# A minibinder for Actinomadura pectate lyase

The target was pectate lyase from Actinomadura.

Target sequence: MKLRRSLTGTALAALALAAPQTTLPRALAKGVVPCHGGTGDARALAKAFRAGGEIHLAKECVYTVKAPAAARAALPRVTRDTGVDGAGSAIQWSGPRALLDIAPDANVTFTDVRLENTSGGAQIAVGKGGHLIIGGGSHFFGLNA

Starting binder: DQHFRLRMDDGVLIVGNIDADNSPDDNFADGDVLEITYDEATDTYTVTLSDGTTTKEAVVDLSDPDDDVELSLDD

Here is the predicted structure of the unmutated complex.
Amino acid sequence: MKLRRSLTGTALAALALAAPQTTLPRALAKGVVPCHGGTGDARALAKAFRAGGEIHLAKECVYTVKAPAAARAALPRVTRDTGVDGAGSAIQWSGPRALLDIAPDANVTFTDVRLENTSGGAQIAVGKGGHLIIGGGSHFFGLNA
Amino acid sequence: DQHFRLRMDDGVLIVGNIDADNSPDDNFADGDVLEITYDEATDTYTVTLSDGTTTKEAVVDLSDPDDDVELSLDD
């Protein structure tokens, strides 16, 4: 029994046409939102919220978000379903406005993330049909008044 | 001591934490969950706060533009 000479099948013909459904870059296009020495990249975080989907924060990081004075919330309005795994890290904002404005019918979940207003009350606005979950070891608080 | 205020403001539900001093005693415990769900058939939000054993619930009616309720565990 021996051998073989490989001829097999070349013709497997698979027909498969083979169209590679390979997708493209599976890419790790979505890594963790960058953090540099404990200071989170707030612009990258805002961009992640505009894109929606799964957002992963770096550990031991604080993301301090700043919105233009005319903005209604500290983060961009959420129009797509979005989940945040904070890895124990914080998102901080300041001032009287809400952290986030959830558009109608959008769903947002915060897990393992501290949501902290450093100079005002902790608020989130939920548009009609929106869904919000805060859990999994998260915090949601602020300075009152 | 986790207290939430839920109010309607111009057609939008505002969810706020009214525990005021940011001390560690105001933190969610690891099993605590706040969930807000809209019910299209009744045009209401149902808001639940749970620690895995006890669940408290409030209903906010979108037809009442002044609806303003509080929700807390253990109270």

Every structure and outcome here is a computational prediction, and none comes from an assay.

## Strand edges and nearby loops

Trial 1 made A20L+N22Y+E35W in the binder. Loop residue A20 had grazed target N144, while N22 lay against G142 and L143 and hydrogen-bonded to the G142 backbone. E35, in strand 3, rested on H131 and I133 and hydrogen-bonded to H131. (Throughout, residues numbered above 75 are the target's.) The variant scored below the starting design. L20 found no lasting partner, Y22 lay against F141 and L143, and W35 kept only I133. Binder N17 also lost its hydrogen bond to F140, so the added bulk probably did not repay the missing polar contacts.

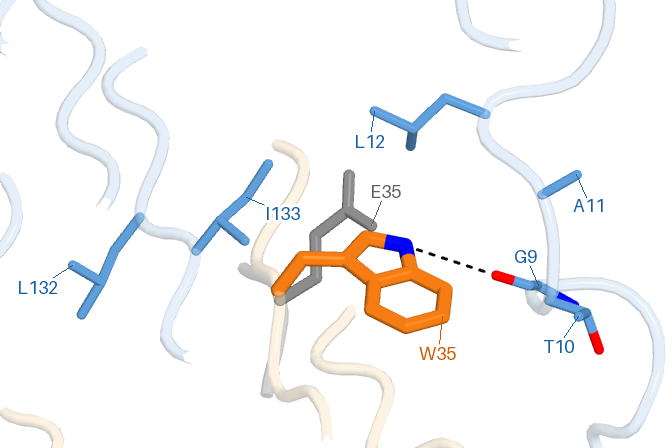
E35W near target L132 and I133, with the old binder overlaid on the new pose, the old side chain gray, the new one orange and target residues blue. The close-ups each come from a single predicted structure, whose polar contacts are dashed; some don't hold up in repeat predictions, and the text doesn't count them.

Trial 2 was I14P+G16V+V33M. In strand 2, I14 had covered target Q123 and A125, and G16 had skimmed A122 and Q123; V33 in strand 3 brushed I133 through G135. The result scored far below the start. The binder shifted: P14 made a backbone bond with K128, M33 met I133, and L13 and V15 lost their backbone pairing with V126 and I124. Proline lacks an amide hydrogen and fits poorly in strands, making it a plausible cause.

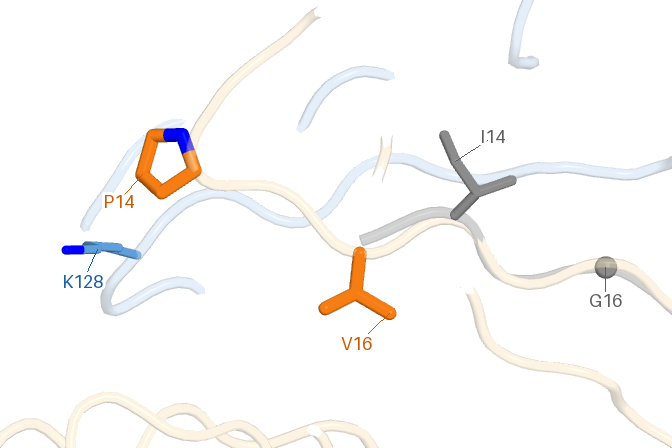
I14P and G16V with target K128, the old binder overlaid on the new pose.

Trial 3 changed loop residues with D19S+N27D. D19 had no stable partner, and N27 leaned on target H139. Predicted to bind better, this became the best design so far. S19 stayed free, while D27 kept H139, reached F141 and hydrogen-bonded to the F140 backbone. That extra anchoring may explain the gain, though neither edit was tried alone.

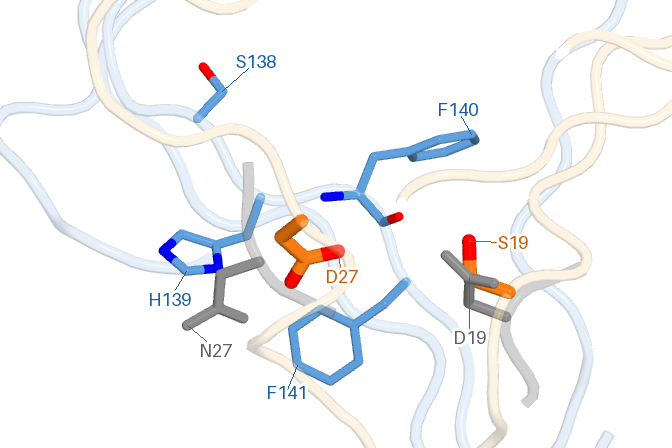
N27D and D19S, with target S138 through F141.

## The paired strands and their supports

Trial 4 combined R7Y+L13K+I36P. R7, in strand 1, had only grazed target Q123. L13 paired with the V126 backbone, and I36 both paired with L132 and pressed against it. The variant scored far below the best design so far, and no reliable bound structure emerged. Proline at 36 would likely disrupt the pairing, and lysine at 13 may have added an awkward charge.

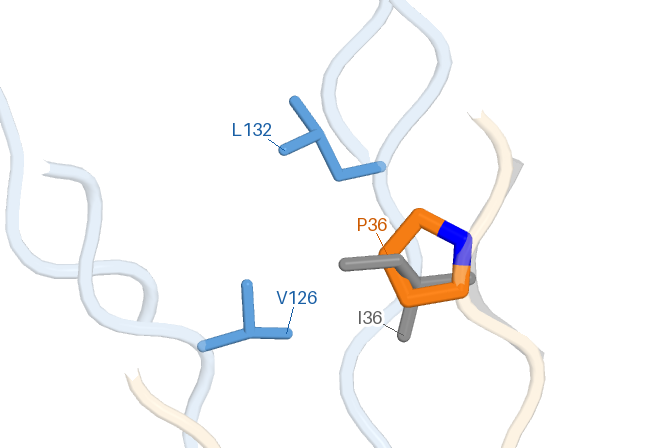
I36P beside target V126 and L132.

In trial 5, A29G+Y45L, loop residue A29 had no regular partner, whereas Y45 in strand 4 hydrogen-bonded to the target backbone at V126, G127 and K128. Predicted binding was far worse, and the binder could not be placed with confidence. Leucine has no hydroxyl to offer that backbone, which seems the likelier problem, although glycine could also have loosened its loop.

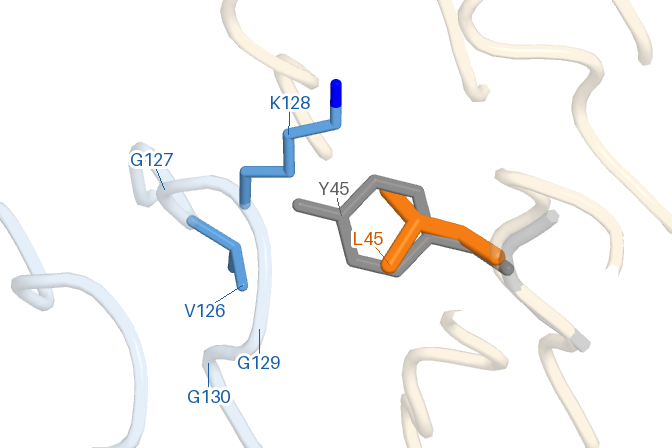
Y45L beside target V126 through G130.

Trial 6 introduced L13P+V15T+F28V. L13 and V15 had paired with the backbones of target V126 and I124, and the loop's F28 lay on I134 and S138. It scored far below the best design so far, with no dependable pose. Proline probably broke the strand pairing, and the smaller valine would cover less of greasy I134.

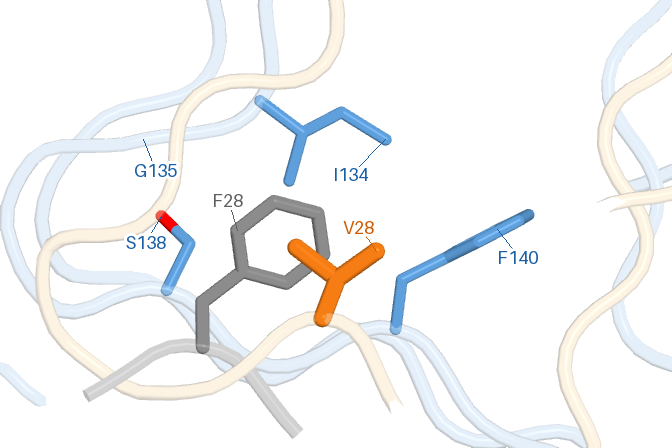
F28V with target I134, G135, S138 and F140.

Trial 7, L34D+E35Y, changed neighbors in strand 3. L34 had paired with target I134 and nestled against its side chain, while E35 hydrogen-bonded to H131. The design was predicted to bind far worse, and its placement was uncertain. Aspartate favors strands poorly and would put a charge against a hydrophobic residue; tyrosine may also have given up the H131 bond.

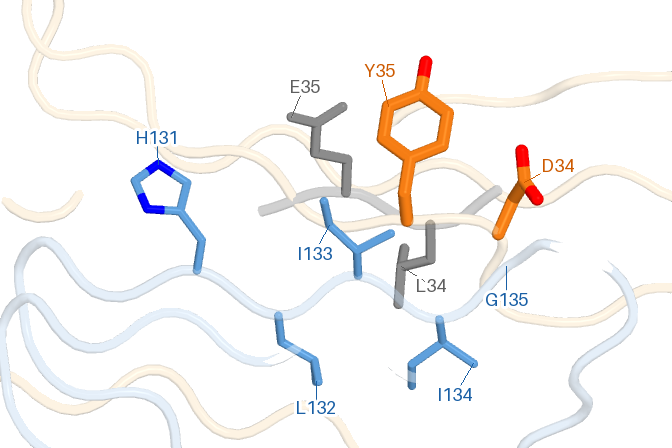
L34D and E35Y opposite target H131 through G135.

Trial 8 made I14L+V15K+L62Y. I14 had rested on target Q123 and A125, V15 paired with I124, and loop residue L62 lay against K128. This variant scored far below the best design so far. Y62 kept K128, but strand 2 slid by one residue: V12 now paired with V126, L14 with I124 and G16 with A122. K15 ended up against Q123, suggesting that the strand moved to keep lysine's charge out of a hydrophobic site.

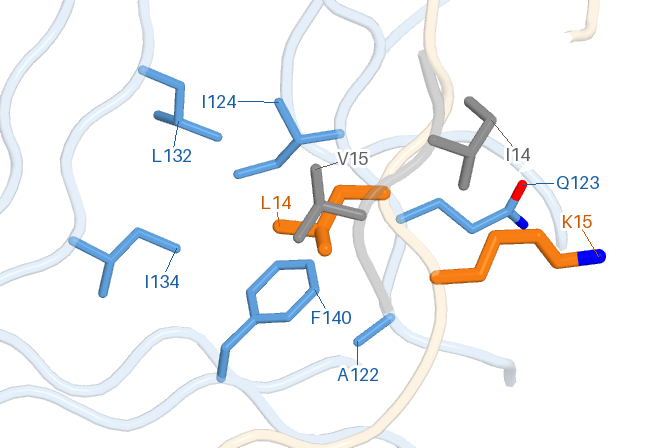
I14L and V15K with target A122 through I124 and F140, the old binder overlaid on the new pose.

## Side chains around Q123, L132 and K128

Trial 9 brought G16R+N22D+I36V+L62F. G16 had skimmed target A122 and Q123, and N22 now sat on L143 with a hydrogen bond to the N144 backbone. I36 was paired with L132, and L62 touched K128. The combination scored above the best design so far and replaced it. R16 lay along Q123, D22 moved to F141, and V36 and F62 kept their predecessors' partners. Arginine's reach may have helped, and valine suits a strand, but the credit cannot be divided.

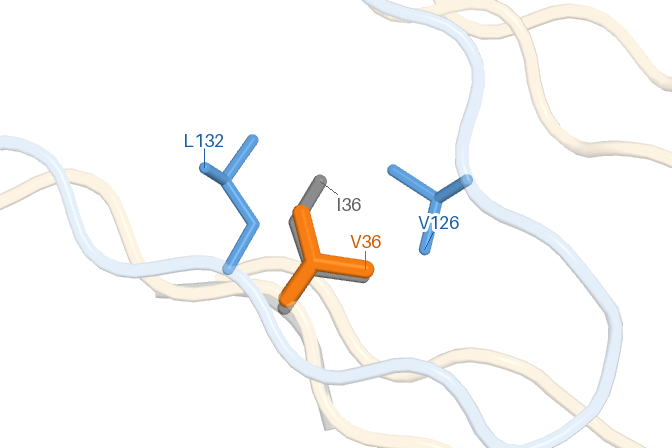
I36V next to target V126 and L132.

Trial 10 was M8L+R16G+V36I. M8 in strand 1 had no consistent target contact, R16 lay along Q123, and V36 paired with L132. Predicted binding was worse. L8 remained free, G16 only skimmed Q123, and I36 kept the pairing. This hints that R16, V36 or both had been useful, although M8L could have affected the binder's own fold.

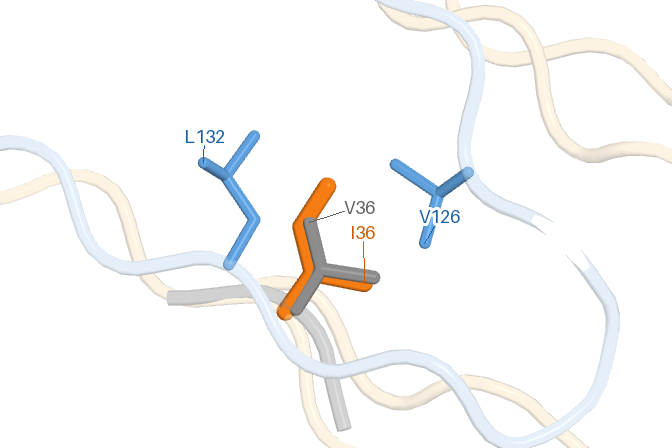
V36I next to target V126 and L132.

Trial 11 combined D27L+D30E+L34E+Y45N. D27 had hydrogen-bonded to target H139, and D30 brushed G136 and G137. L34 held I134, while Y45 lay on V126 and bonded to the backbone from there to K128. The variant scored far below the best design so far and gave no trustworthy pose. Leucine cannot make D27's side-chain bond, glutamate again put a charge by I134, and asparagine probably fell short of tyrosine's reach.

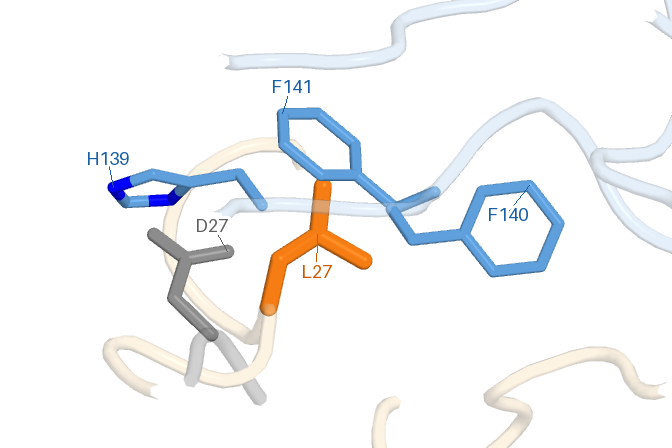
D27L with target H139 through F141, the variant overlaid on the earlier design's pose.

In trial 12, G11N+L34I+F62L, loop residue G11 had grazed target K128, L34 held I134, and F62 rested on K128. It scored about level with the best design so far, which stayed in place. N11 made only glancing contact, while I34 and L62 kept the same partners, though F28 let go of I134. Position 34 apparently accepted another branched hydrophobic residue, and 62 did not seem to need a ring.

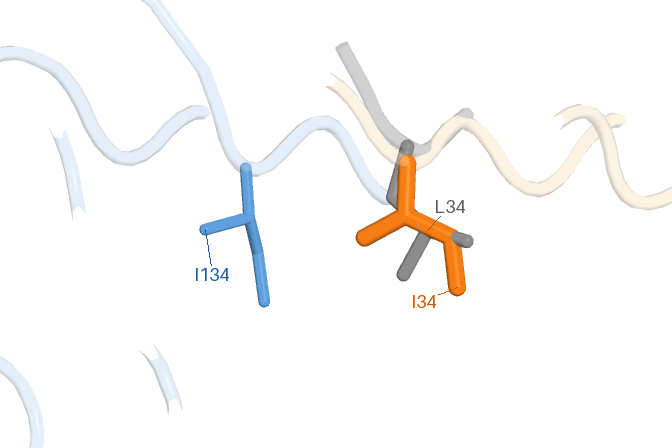
L34I against target I134.

Trial 13 made R16G+V36I+Y45W. R16 had lain along target Q123, V36 paired with L132, and Y45 hydrogen-bonded to the V126 to K128 backbone. The design was predicted to bind far worse. G16 and I36 behaved as in trial 10, while W45 covered that stretch without hydrogen-bonding to it. Because trial 10 shared the other edits and fell less, the tyrosine's lost bonds probably explain the deeper drop.

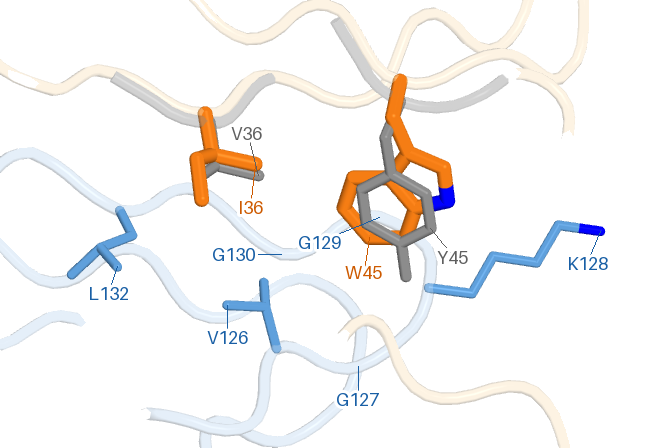
Y45W and V36I with target V126 through G130 and L132.

## The H139 to F141 strand and the rim

Trial 14 was I14R+V15I+N17D+D27E. I14 had covered target Q123 and A125, and V15 paired with I124. N17 paired with A122, lay on F140 and bonded to its backbone, while D27 bonded to H139. The variant scored below the best design so far. I15 and D17 kept their pairing, with D17 trading the F140 bond for bonds to G142 and N144. R14 made only light contact, and E27 left H139 for a salt bridge with R114. Those last changes may have cost more than the new bonds returned.

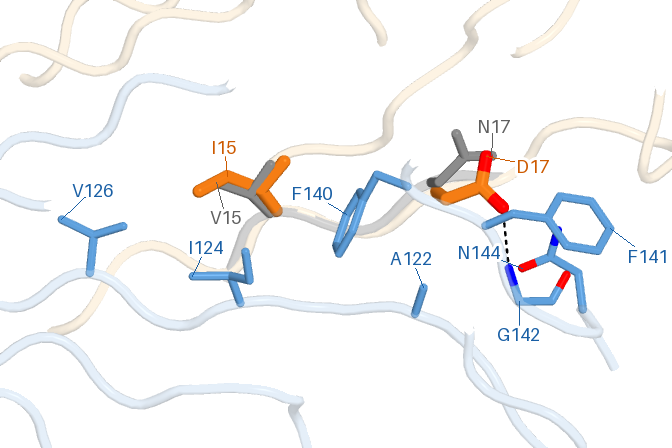
N17D and V15I with target A122, I124 and F140 through G142.

Trial 15 paired V36Y+Y38T in strand 3. V36 had fitted against target L132, and Y38 spread over K128 and G129. Predicted binding was far worse, with no convincing placement. Tyrosine may have been too large beside L132, and threonine too short to cover the target's loop.

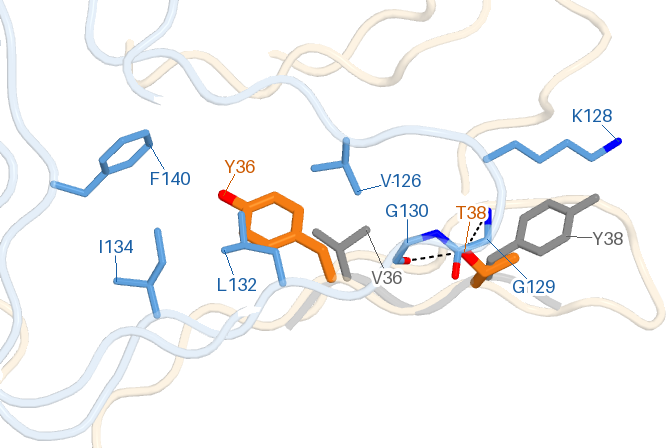
V36Y and Y38T with target K128 through G130 and L132.

Trial 16 introduced G11D+D30A+D43A. G11 had grazed target K128, D30 brushed G136 and G137, and D43 in strand 4 formed a salt bridge with K128. This scored above the best design so far and took its place. D11 and A30 touched the target only lightly, and A43 had no lasting partner. Elsewhere, binder V12 moved back onto A125 and V126, and T37 regained H131. The salt bridge was apparently dispensable, but the contacts do not clearly explain the gain.

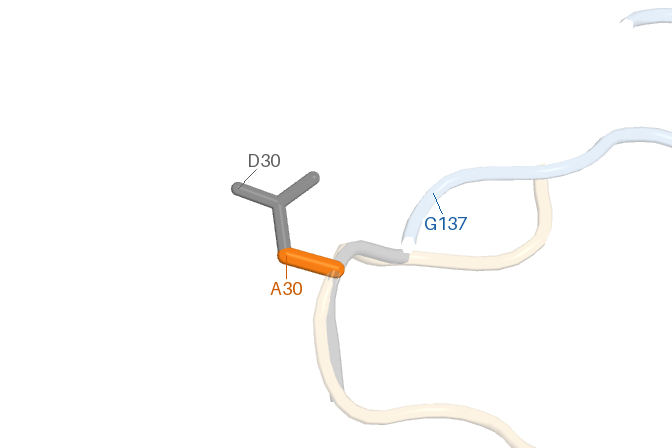
D30A near target G137, the old binder overlaid on the new pose.

Trial 17 made I14L+N17D+A29L+V33A. I14 had rested on target Q123 and A125, and N17 engaged A122 and F140; A29 skimmed G137, and V33 brushed I133 through G135. Predicted binding was about unchanged, so the edits were not kept. L14 retained A125, D17 added F141 and switched its F140 bond to G142, and L29 and A33 stayed peripheral. Since I14L and N17D were tolerated here, the losses in trials 8 and 14 more likely came from their companion edits.

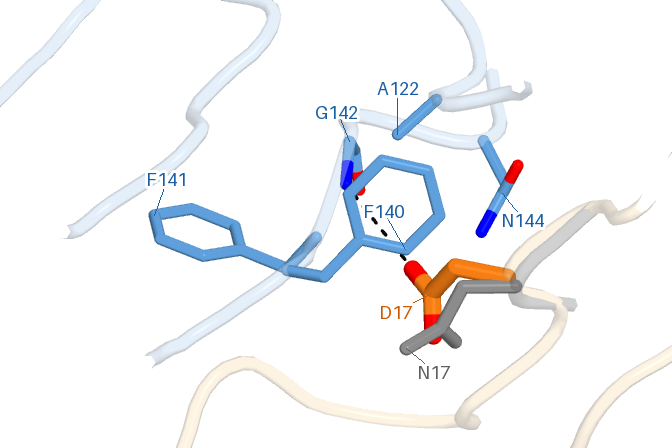
N17D with target A122, F140 through G142 and N144.

Trial 18 was L13I+S19Y+D21W. L13 had paired with target V126, while in the loop S19 was free and D21 grazed N144. It scored below the best design so far. I13 kept the pairing and added side-chain contact with V126, Y19 found no partner, and W21 reached L143. The added contacts do not account for the drop, though exposed aromatic rings may have been costly.

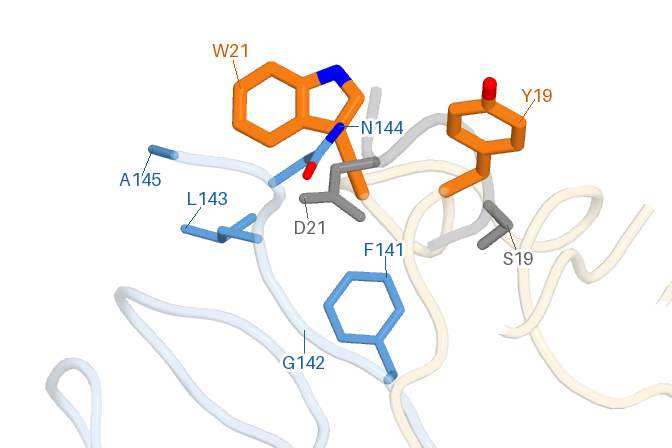
D21W and S19Y near target F141 through A145.

## What this target wants

The best design overall came from trial 16 and carried G11D+G16R+D19S+N22D+N27D+D30A+I36V+D43A+L62F. It scored far above the start, and its interface was predicted with confidence.

Final binder: DQHFRLRMDDDVLIVRNISADDSPDDDFAAGDVLEVTYDEATATYTVTLSDGTTTKEAVVDFSDPDDDVELSLDD

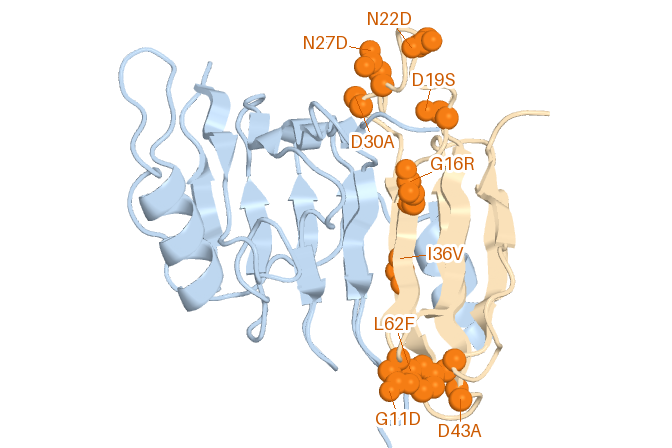
The final complex, with the target pale blue, the binder pale orange and side chains that differ from the start as orange spheres.

The predictions favor a binder that pairs with the target's strands, joining binder 13, 15 and 17 to target V126, I124 and A122, and binder 34 and 36 to I134 and L132. They favor aliphatic side chains at 13 through 15, leucine or isoleucine at 34, and a compact residue such as valine at 36. Tyrosine looks especially important at 45, where it bonds to the V126 to K128 backbone and every variant that replaced it scored far lower.

Around that core, the modelled interface favors R16 along Q123, D27 and E35 bonding to H139 and H131, F28 on I134, and Y38 with a hydrophobic residue at 62 against K128, although these were changed only alongside other edits. The predictions argue against proline in the paired strands, charge at 13 through 15 or at 34, and bulky rings at 36 or in the loop from 19 to 22.